# Fitting a nanobody to a bacterial sulfur carrier

A surface that mixes hydrocarbon with charge poses a chemical problem: a binder gains by covering nonpolar side chains, but pays for stripping water from charged ones unless it supplies partners. The site considered here, on the bacterial molybdopterin synthase sulfur carrier subunit, is such a surface, with leucines lying among acidic and basic residues on a helix and its neighboring loops and strand.

Target sequence: MKVRVRMFASLRERTGTSSTDAELPQEATVADLLLELQKRFPALEGCGRVAYAVNSEYAKLEHPLADGDEVALIPPVSGGMDAGNRNP

Starting nanobody: EVQLVESGGGLVQPGRSLTLSCAASGFTVRNNLMGWYRQAPGKQRELVAAIGRVTTYYADSVKGRFTISRDNAKNSIYLQMNSLRPEDTALYYCARMQLMGGILEHVWGQGTQVTVSS

Predicted complex (target, then binder):
């Protein structure tokens, strides 16, 4: 299956692109997409807690994907919960 | 309570095999992104292998030698390490990964030592 990935704000800066396509096996979830993106864009490591939206609805790692889905990666608000530096 | 407990490390000769195990509690491994990291003395912790719902990832240095797997009934992940080399010597950590959340948002086990030496 093929999904379209939208990257915003700091994620766009880290990857150098606002959009990319990803090819995934049948039954893949958001978790599988993130592994594929990690292979392609190592610079995504450590960019703070990212939210995922599948077709404009917030999703979790176990959310299943389908051919033609659009997945938005939404980085944390400035000064929000990032890679553990905000709160104890 | 979220916990990860690694086991299976040890001292082995080059060319031998080991299987690492990681038992998880407080969450379901099937619904999460899971991985094995390693840290050699004086080096940064590095991702070795990861497993999602249906896909896997391997660092180039271990491709073809290491295999990550999951047993949903035992809520565990494993790392089969074949053809071990001295450069594989490290403390190996199981993790519930929060990619893009950074290493501080991962949930870590205590680590299990693998030493590959003559």
């Amino acid at each position: 299956m093929k999904v379209r990935v939208r990257m915003f704000a700091s994620l766009r800066e880290r990857t150098g692109t606002s959009s990319t396509d990803a090819e995934l096996p049948q039954e893949a979830t958001v978790a599988d997409l993130l592994l594929e993106l990690q292979k392609r864009f190592p610079a995504l490591e450590g960019c703070g807690r990212v939210a995922y939206a599948v077709n404009s609805e917030y999703a979790k790692l176990e959310h299943p994907l389908a051919d033609g889905d659009e997945v938005a990666l939404i980085p944390p608000v400035s000064g929000g919960m990032d890679a553990g530096n905000r709160n104890p | 309570e979220v916990q990860l407990v690694e086991s299976g490390g040890g001292l082995v000769q080059p060319g031998r095999s080991l299987t690492l195990s990681c038992a998880a509690s407080g969450f379901t491994v099937r619904n999460n992104l899971m991985g094995w990291y390693r840290q050699a003395p004086g080096k940064q912790r590095e991702l070795v292998a990861a497993i999602g719902r249906v896909t896997t990832y391997y660092a180039d240095s271990v491709k073809g030698r290491f295999t990550i797997s999951r047993d949903n009934a035992k809520n565990s992940i494993y790392l089969q390490m074949n053809s071990l080399r001295p450069e594989d010597t490290a403390l190996y950590y199981c993790a519930r990964m929060q990619l893009m959340g950074g290493i501080l948002e991962h949930v870590w086990g205590q680590g299990t030592q693998v030493t590959v030496s003559s």

All structures and effects on binding are computed, and none has been tested experimentally. Numbering runs sequentially along each chain rather than following an antibody scheme. Each trial edits the baseline, meaning the best design so far.

## 1. E105->V

Binder E105, in CDR3, only grazes target R49. For the E105->V variant, predicted binding deteriorates sharply, and the baseline stands. No reliable bound arrangement emerges. So faint a contact hardly explains the loss, though the glutamate may offer longer-range attraction or support the loop's shape.

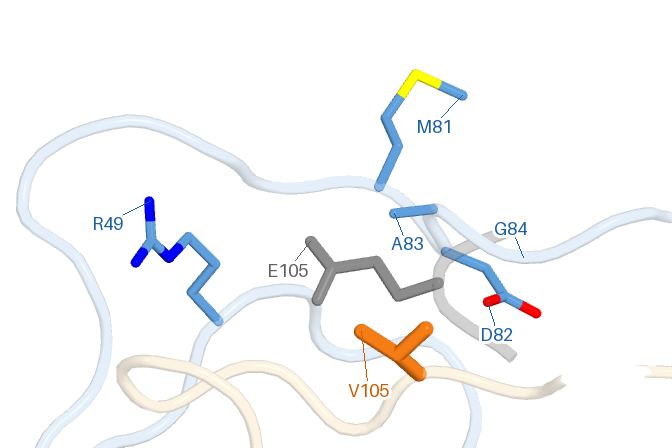
E105->V near target R49 and M81 to G84, with the old side chain gray, the new one orange and target residues blue. Here and below, any dashes link polar atoms that lie close in one sampled model; only those that persist from model to model count as bonds in the text.

## 2. L33->D and G52->Y

Binder L33, in CDR1, rests against L35 of the target helix, while G52, in CDR2, lightly brushes target A31, D32 and L35. The pair is worth a look, because it is predicted to impair binding severely. The variant cannot be placed with confidence and is dropped. A carboxylate against leucine or a ring in a tight space could each be responsible.

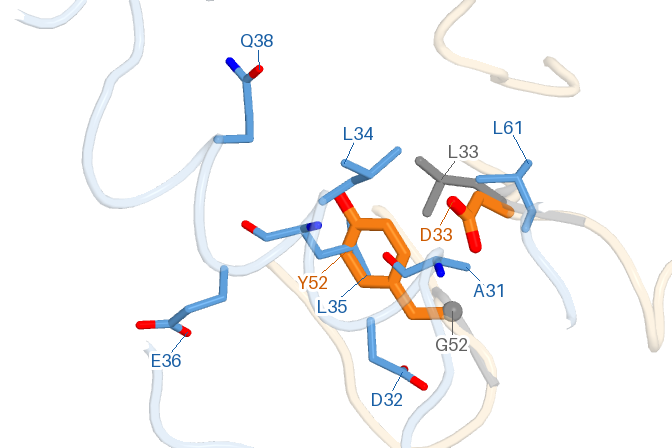
L33->D and G52->Y laid onto the earlier pose, near target A31, D32 and L35.

## 3. A50->Y and L99->S

Binder A50 just reaches target L35, and binder L99 lies against target L34 and Q38. These edits seem to hurt modeled binding badly, leaving no dependable pose, and are discarded. Tyrosine may crowd the helix while serine gives up nonpolar contact, but their effects cannot be separated.

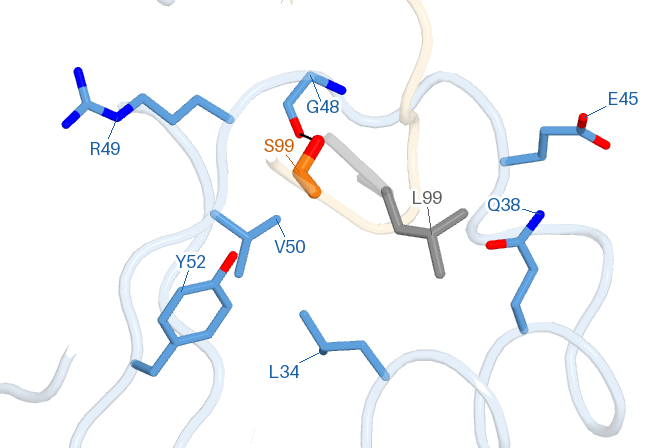
L99->S with target L34, Q38, V50 and Y52.

## 4. A50->I and Y57->W

Both edits enlarge CDR2 residues: A50, at the edge of target L35, and Y57, which leans on target K39. The short version: likely much worse binding, so the baseline stays. The complex has no convincing geometry. Excess bulk against the helix is a plausible cause at either position.

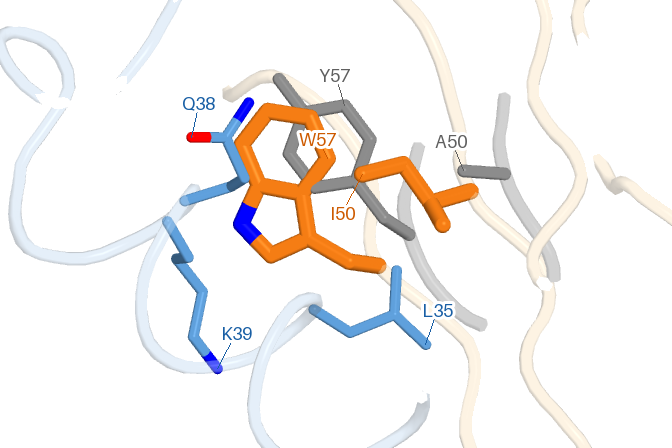
A50->I and Y57->W with target L35, Q38 and K39.

## 5. G52->A and G102->D

Binder G52 skims target A31, D32 and L35, and binder G102 skims target G46. With these edits, predicted binding goes up, and both enter the baseline.

Binder A52 now sits snugly against target A31 and D32, whereas D102 finds no lasting partner. A methyl group may fill a small gap, and replacing either glycine may stiffen a loop. Neither edit is tested alone.

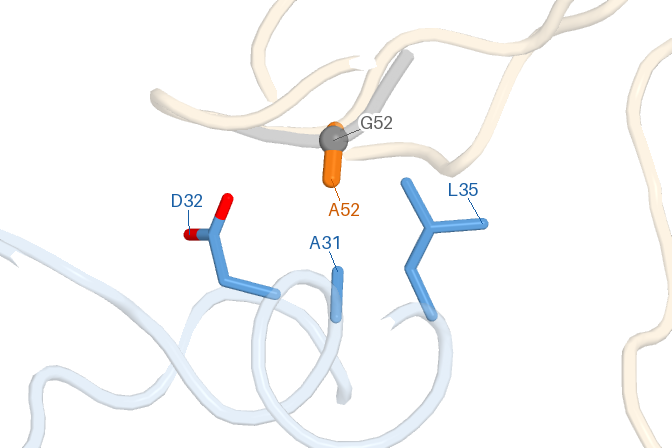
G52->A with target A31, D32 and L35.

## 6. T55->R and Q98->L

Binder T55 contacts target P25 and D32, hydrogen bonding to D32 through both backbone and side chain. Binder Q98 lies against target R49. The edits leave the nanobody a far weaker predicted binder, without a trustworthy pose, and are rejected. Arginine may fit poorly where threonine sits, or leucine may be a poor neighbor for the charged R49.

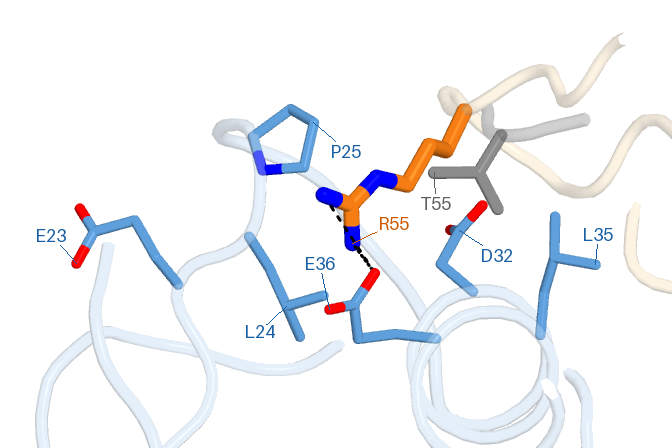
T55->R with target P25, D32, L35 and E36.

## 7. A52->Y and V54->R

Binder A52 touches target A31 and D32. Binder V54 covers target P25, E27 and A28, and its backbone hydrogen bonds to D32. For this variant, binding probably deteriorates greatly, and the baseline is unchanged. No clear pose results. Tyrosine at binder position 52 again suggests crowding, although arginine could also disrupt the packing of the compact valine.

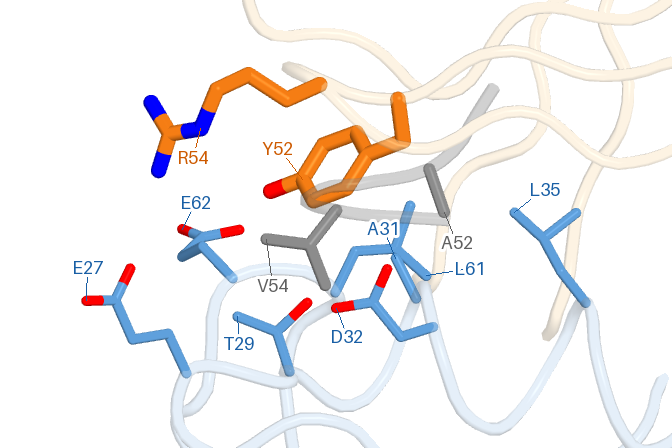
A52->Y and V54->R with target E27, T29, A31 and D32.

## 8. L33->D and M100->D

Binder L33 meets target L35. Binder M100 reaches among target L34, L37, L44, C47, V50 and L73, and shares a backbone hydrogen bond with G48. This pair deserves a look, because it is expected to impair binding heavily. It yields no credible complex and is set aside. Both aspartates face nonpolar surroundings, where shedding water is costly, but L33->D might account for the loss by itself.

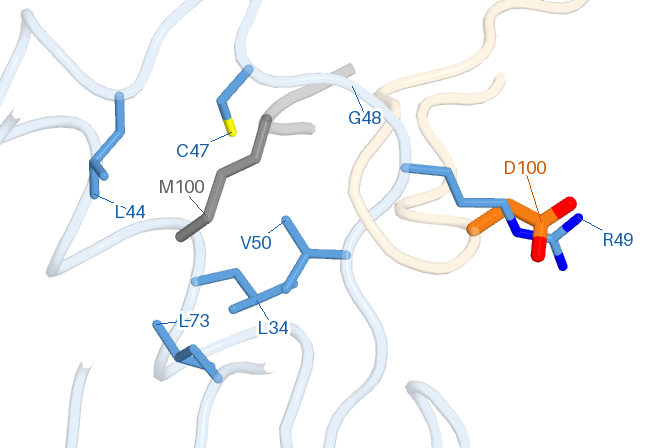
M100->D laid onto the earlier pose, among target L34, L44, V50 and L73.

## 9. T55->V and Y57->K

Binder T55 touches target P25 and hydrogen bonds to D32, while binder Y57 lies along target L35 and K39. These edits seem to help modeled binding, and both are carried forward.

Binder V55 loses the hydroxyl's hydrogen bond but keeps the backbone one, and extends its packing to target L35 and E36. Binder K57 runs along target L35, Q38 and K39 and forms a salt bridge with E45. Wider packing, the new charge pair or both may outweigh the losses, which include binder M100's contact with target L37.

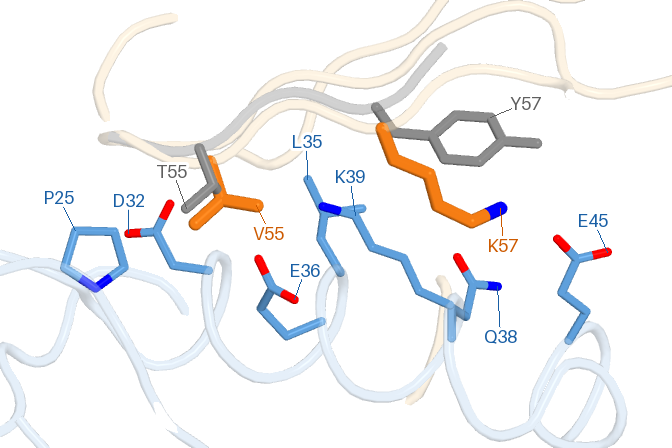
T55->V and Y57->K with target D32, L35, K39 and E45.

## 10. I51->T and L99->F

Binder I51 has marginal contact with target L35, and binder L99 sits on target L34 and Q38. The short version: likely worse binding, so neither edit is kept.

Binder T51 stays marginal, while F99 retains target L34 and trades Q38 for V50 and Y52. Binder R53 also gains a salt bridge with target E27. These contacts do not explain the decline.

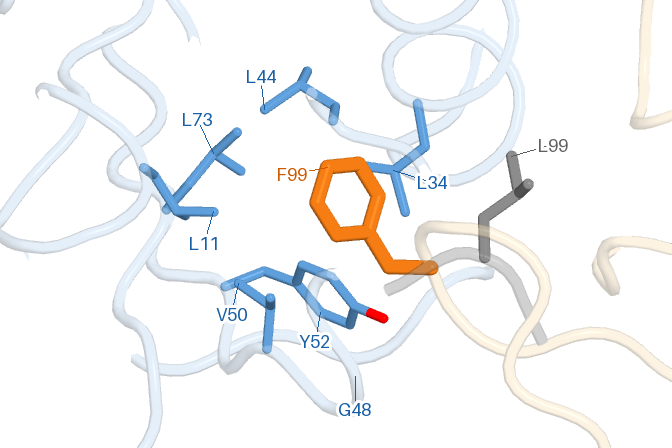
L99->F with target L34, V50 and Y52.

## 11. R53->Q and T56->W

Binder R53 rests on target T29, with a backbone hydrogen bond to D32, and the backbone of binder T56 bonds to target K39. Predicted binding goes down steeply, and the baseline holds. The variant has no well-defined placement. Backbone bonds can survive substitution, so the cause may be a distorted CDR2 or less positive charge near an acidic patch.

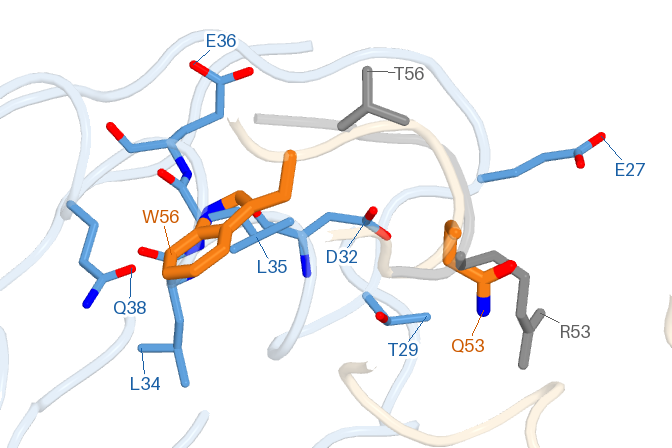
R53->Q and T56->W laid onto the earlier pose, near target E27, T29, D32 and L35.

## 12. V55->K and K57->E

Binder V55 contacts target P25, D32, L35 and E36, and binder K57 pairs with target E45. These edits leave the nanobody a weaker binder in the prediction and are not retained.

The pose shifts. Binder K55 forms a salt bridge with target E36 but leaves L35. Binder E57 pairs with target K39 instead of E45, and sits near the like charge of E36. Binder T56 loses its bond to target K39, although binder M100 gains contact with target L37 and a backbone bond with C47. Repulsion and lost contacts probably outweigh the gains.

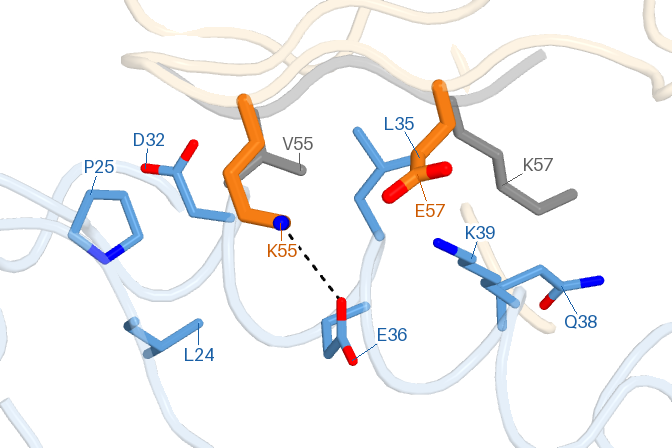
V55->K and K57->E with target D32, L35, E36 and K39.

## 13. A52->Y and V55->K

Binder A52 nestles against target A31 and D32, while binder V55 spans target P25 and the helix. For this variant, expected binding deteriorates drastically, with no reliable pose, and the baseline remains. Since K55 allows a pose in trial 12, suspicion falls mainly on the bulky tyrosine.

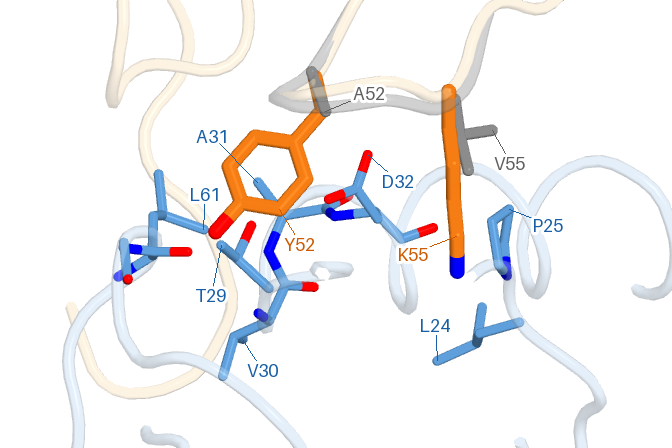
A52->Y and V55->K laid onto the earlier pose, near target P25, A31 and D32.

## 14. M100->K

In the baseline, binder M100 lies among target L34, L44, V50, Y52 and L73, with a backbone hydrogen bond to Y52. M100->K is worth a look, because it greatly improves predicted binding. It joins the baseline.

The lysine itself makes no steady target contact, and the pose shifts. Binder R30 gains a salt bridge with target E27, and binder L33 adds target A31 and L61. In this arrangement, binder D102 pairs with target R49 and shares a backbone hydrogen bond with V50. Lysine's preference for water may favor a pose that fits better elsewhere.

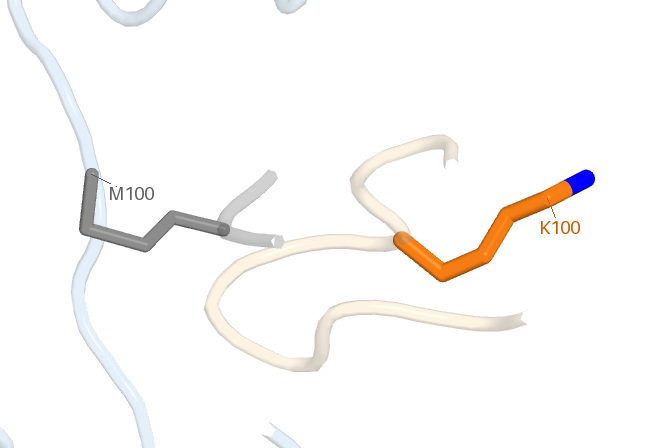
M100->K with the old binder laid onto the new pose and no target residue close enough to draw.

## 15. V55->N

Binder V55 packs against target P25, D32, L35 and E36, with its backbone bonded to D32. V55->N seems to matter little for modeled binding, so valine stays.

Asparagine keeps that bond and the packing on target D32 and L35, and adds hydrogen bonds to E36, K39 and the D32 backbone. These may roughly repay the reduced packing and the cost of taking an amide out of water.

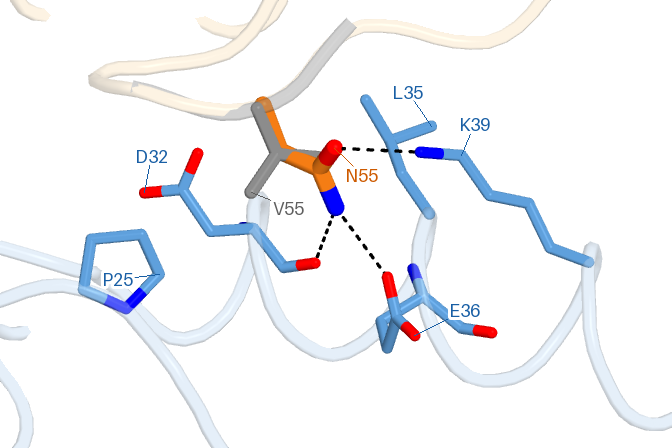
V55->N with target P25, D32, L35, E36 and K39.

## 16. L33->K and L99->I

Binder L33 now contacts target A31, L35 and L61, and binder L99 contacts target Y52 and L61. The short version: likely far worse binding. No secure pose is found, and both edits are dropped. Charge in a nonpolar cluster is the likelier cause, consistent with the L33->D variants, though isoleucine's different branching may contribute.

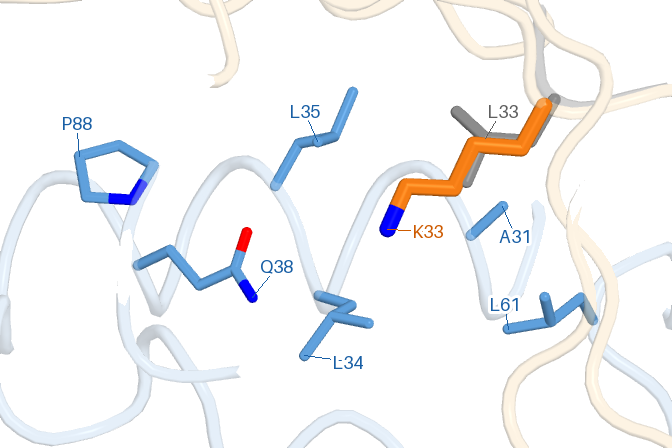
L33->K with target A31, L35 and L61.

## 17. I103->V and L104->Q

Binder I103 leans on target R49, and binder L104 grazes target L61, N85, N87 and P88. Predicted binding goes down, and the baseline is kept.

Binder V103 still touches target R49, and binder Q104 gains packing and a backbone hydrogen bond with target G48. However, binder D102 loses its packing on target R49 and V50, suggesting that CDR3 gives up more than it gains.

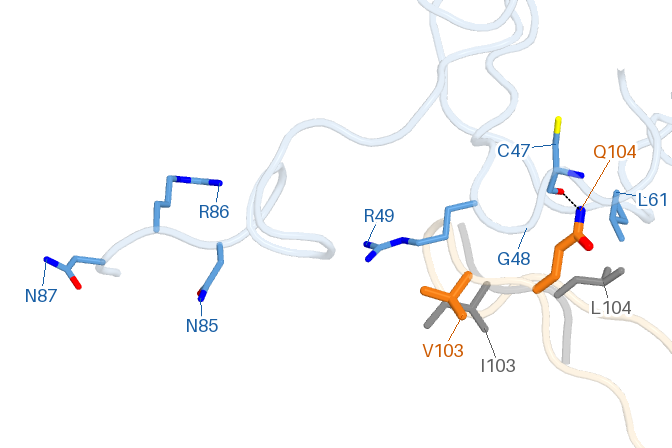
I103->V and L104->Q with target G48, R49 and L61.

## What this target wants

The best design is the variant from trial 14, carrying G52->A, T55->V, Y57->K, M100->K and G102->D. Its interface is modeled with confidence, and it is predicted to bind far better than the start.

Final sequence: EVQLVESGGGLVQPGRSLTLSCAASGFTVRNNLMGWYRQAPGKQRELVAAIARVVTKYADSVKGRFTISRDNAKNSIYLQMNSLRPEDTALYYCARMQLKGDILEHVWGQGTQVTVSS

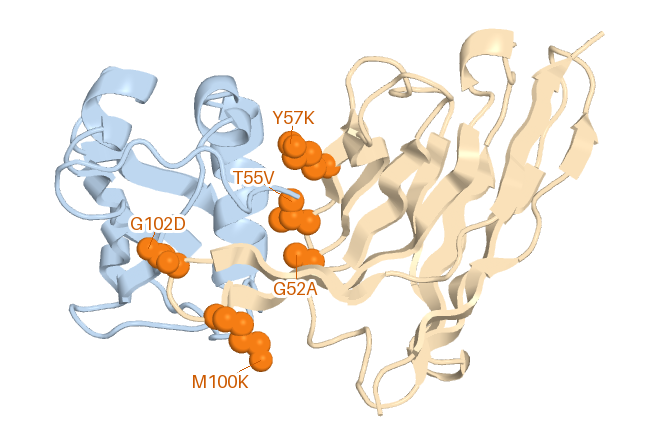
The whole final complex, with the target pale blue, the binder pale orange and side chains that differ from the start as orange spheres.

The predictions favor a CDR2 that lies close along the target helix, with the backbone of binder residues 53 to 55 bonded to target D32 and that of binder T56 to target K39. They favor small side chains at binder positions 50 and 52, valine at 54, valine or asparagine at 55, and lysine at 57 to reach target E45.

Around this core, they favor binder leucines at 33 and 99 to cover target A31, L35, Y52 and L61, and salt bridges from binder R30 and D102 to target E27 and R49, respectively. At binder position 100, lysine is preferred to methionine, apparently through its effect on the pose.

The predictions disfavor valine in place of binder E105. They also argue against bulk at binder positions 50, 52 and 56, charge at 33, an acid at 57 and disturbed packing around D102, although these warnings rest on paired edits.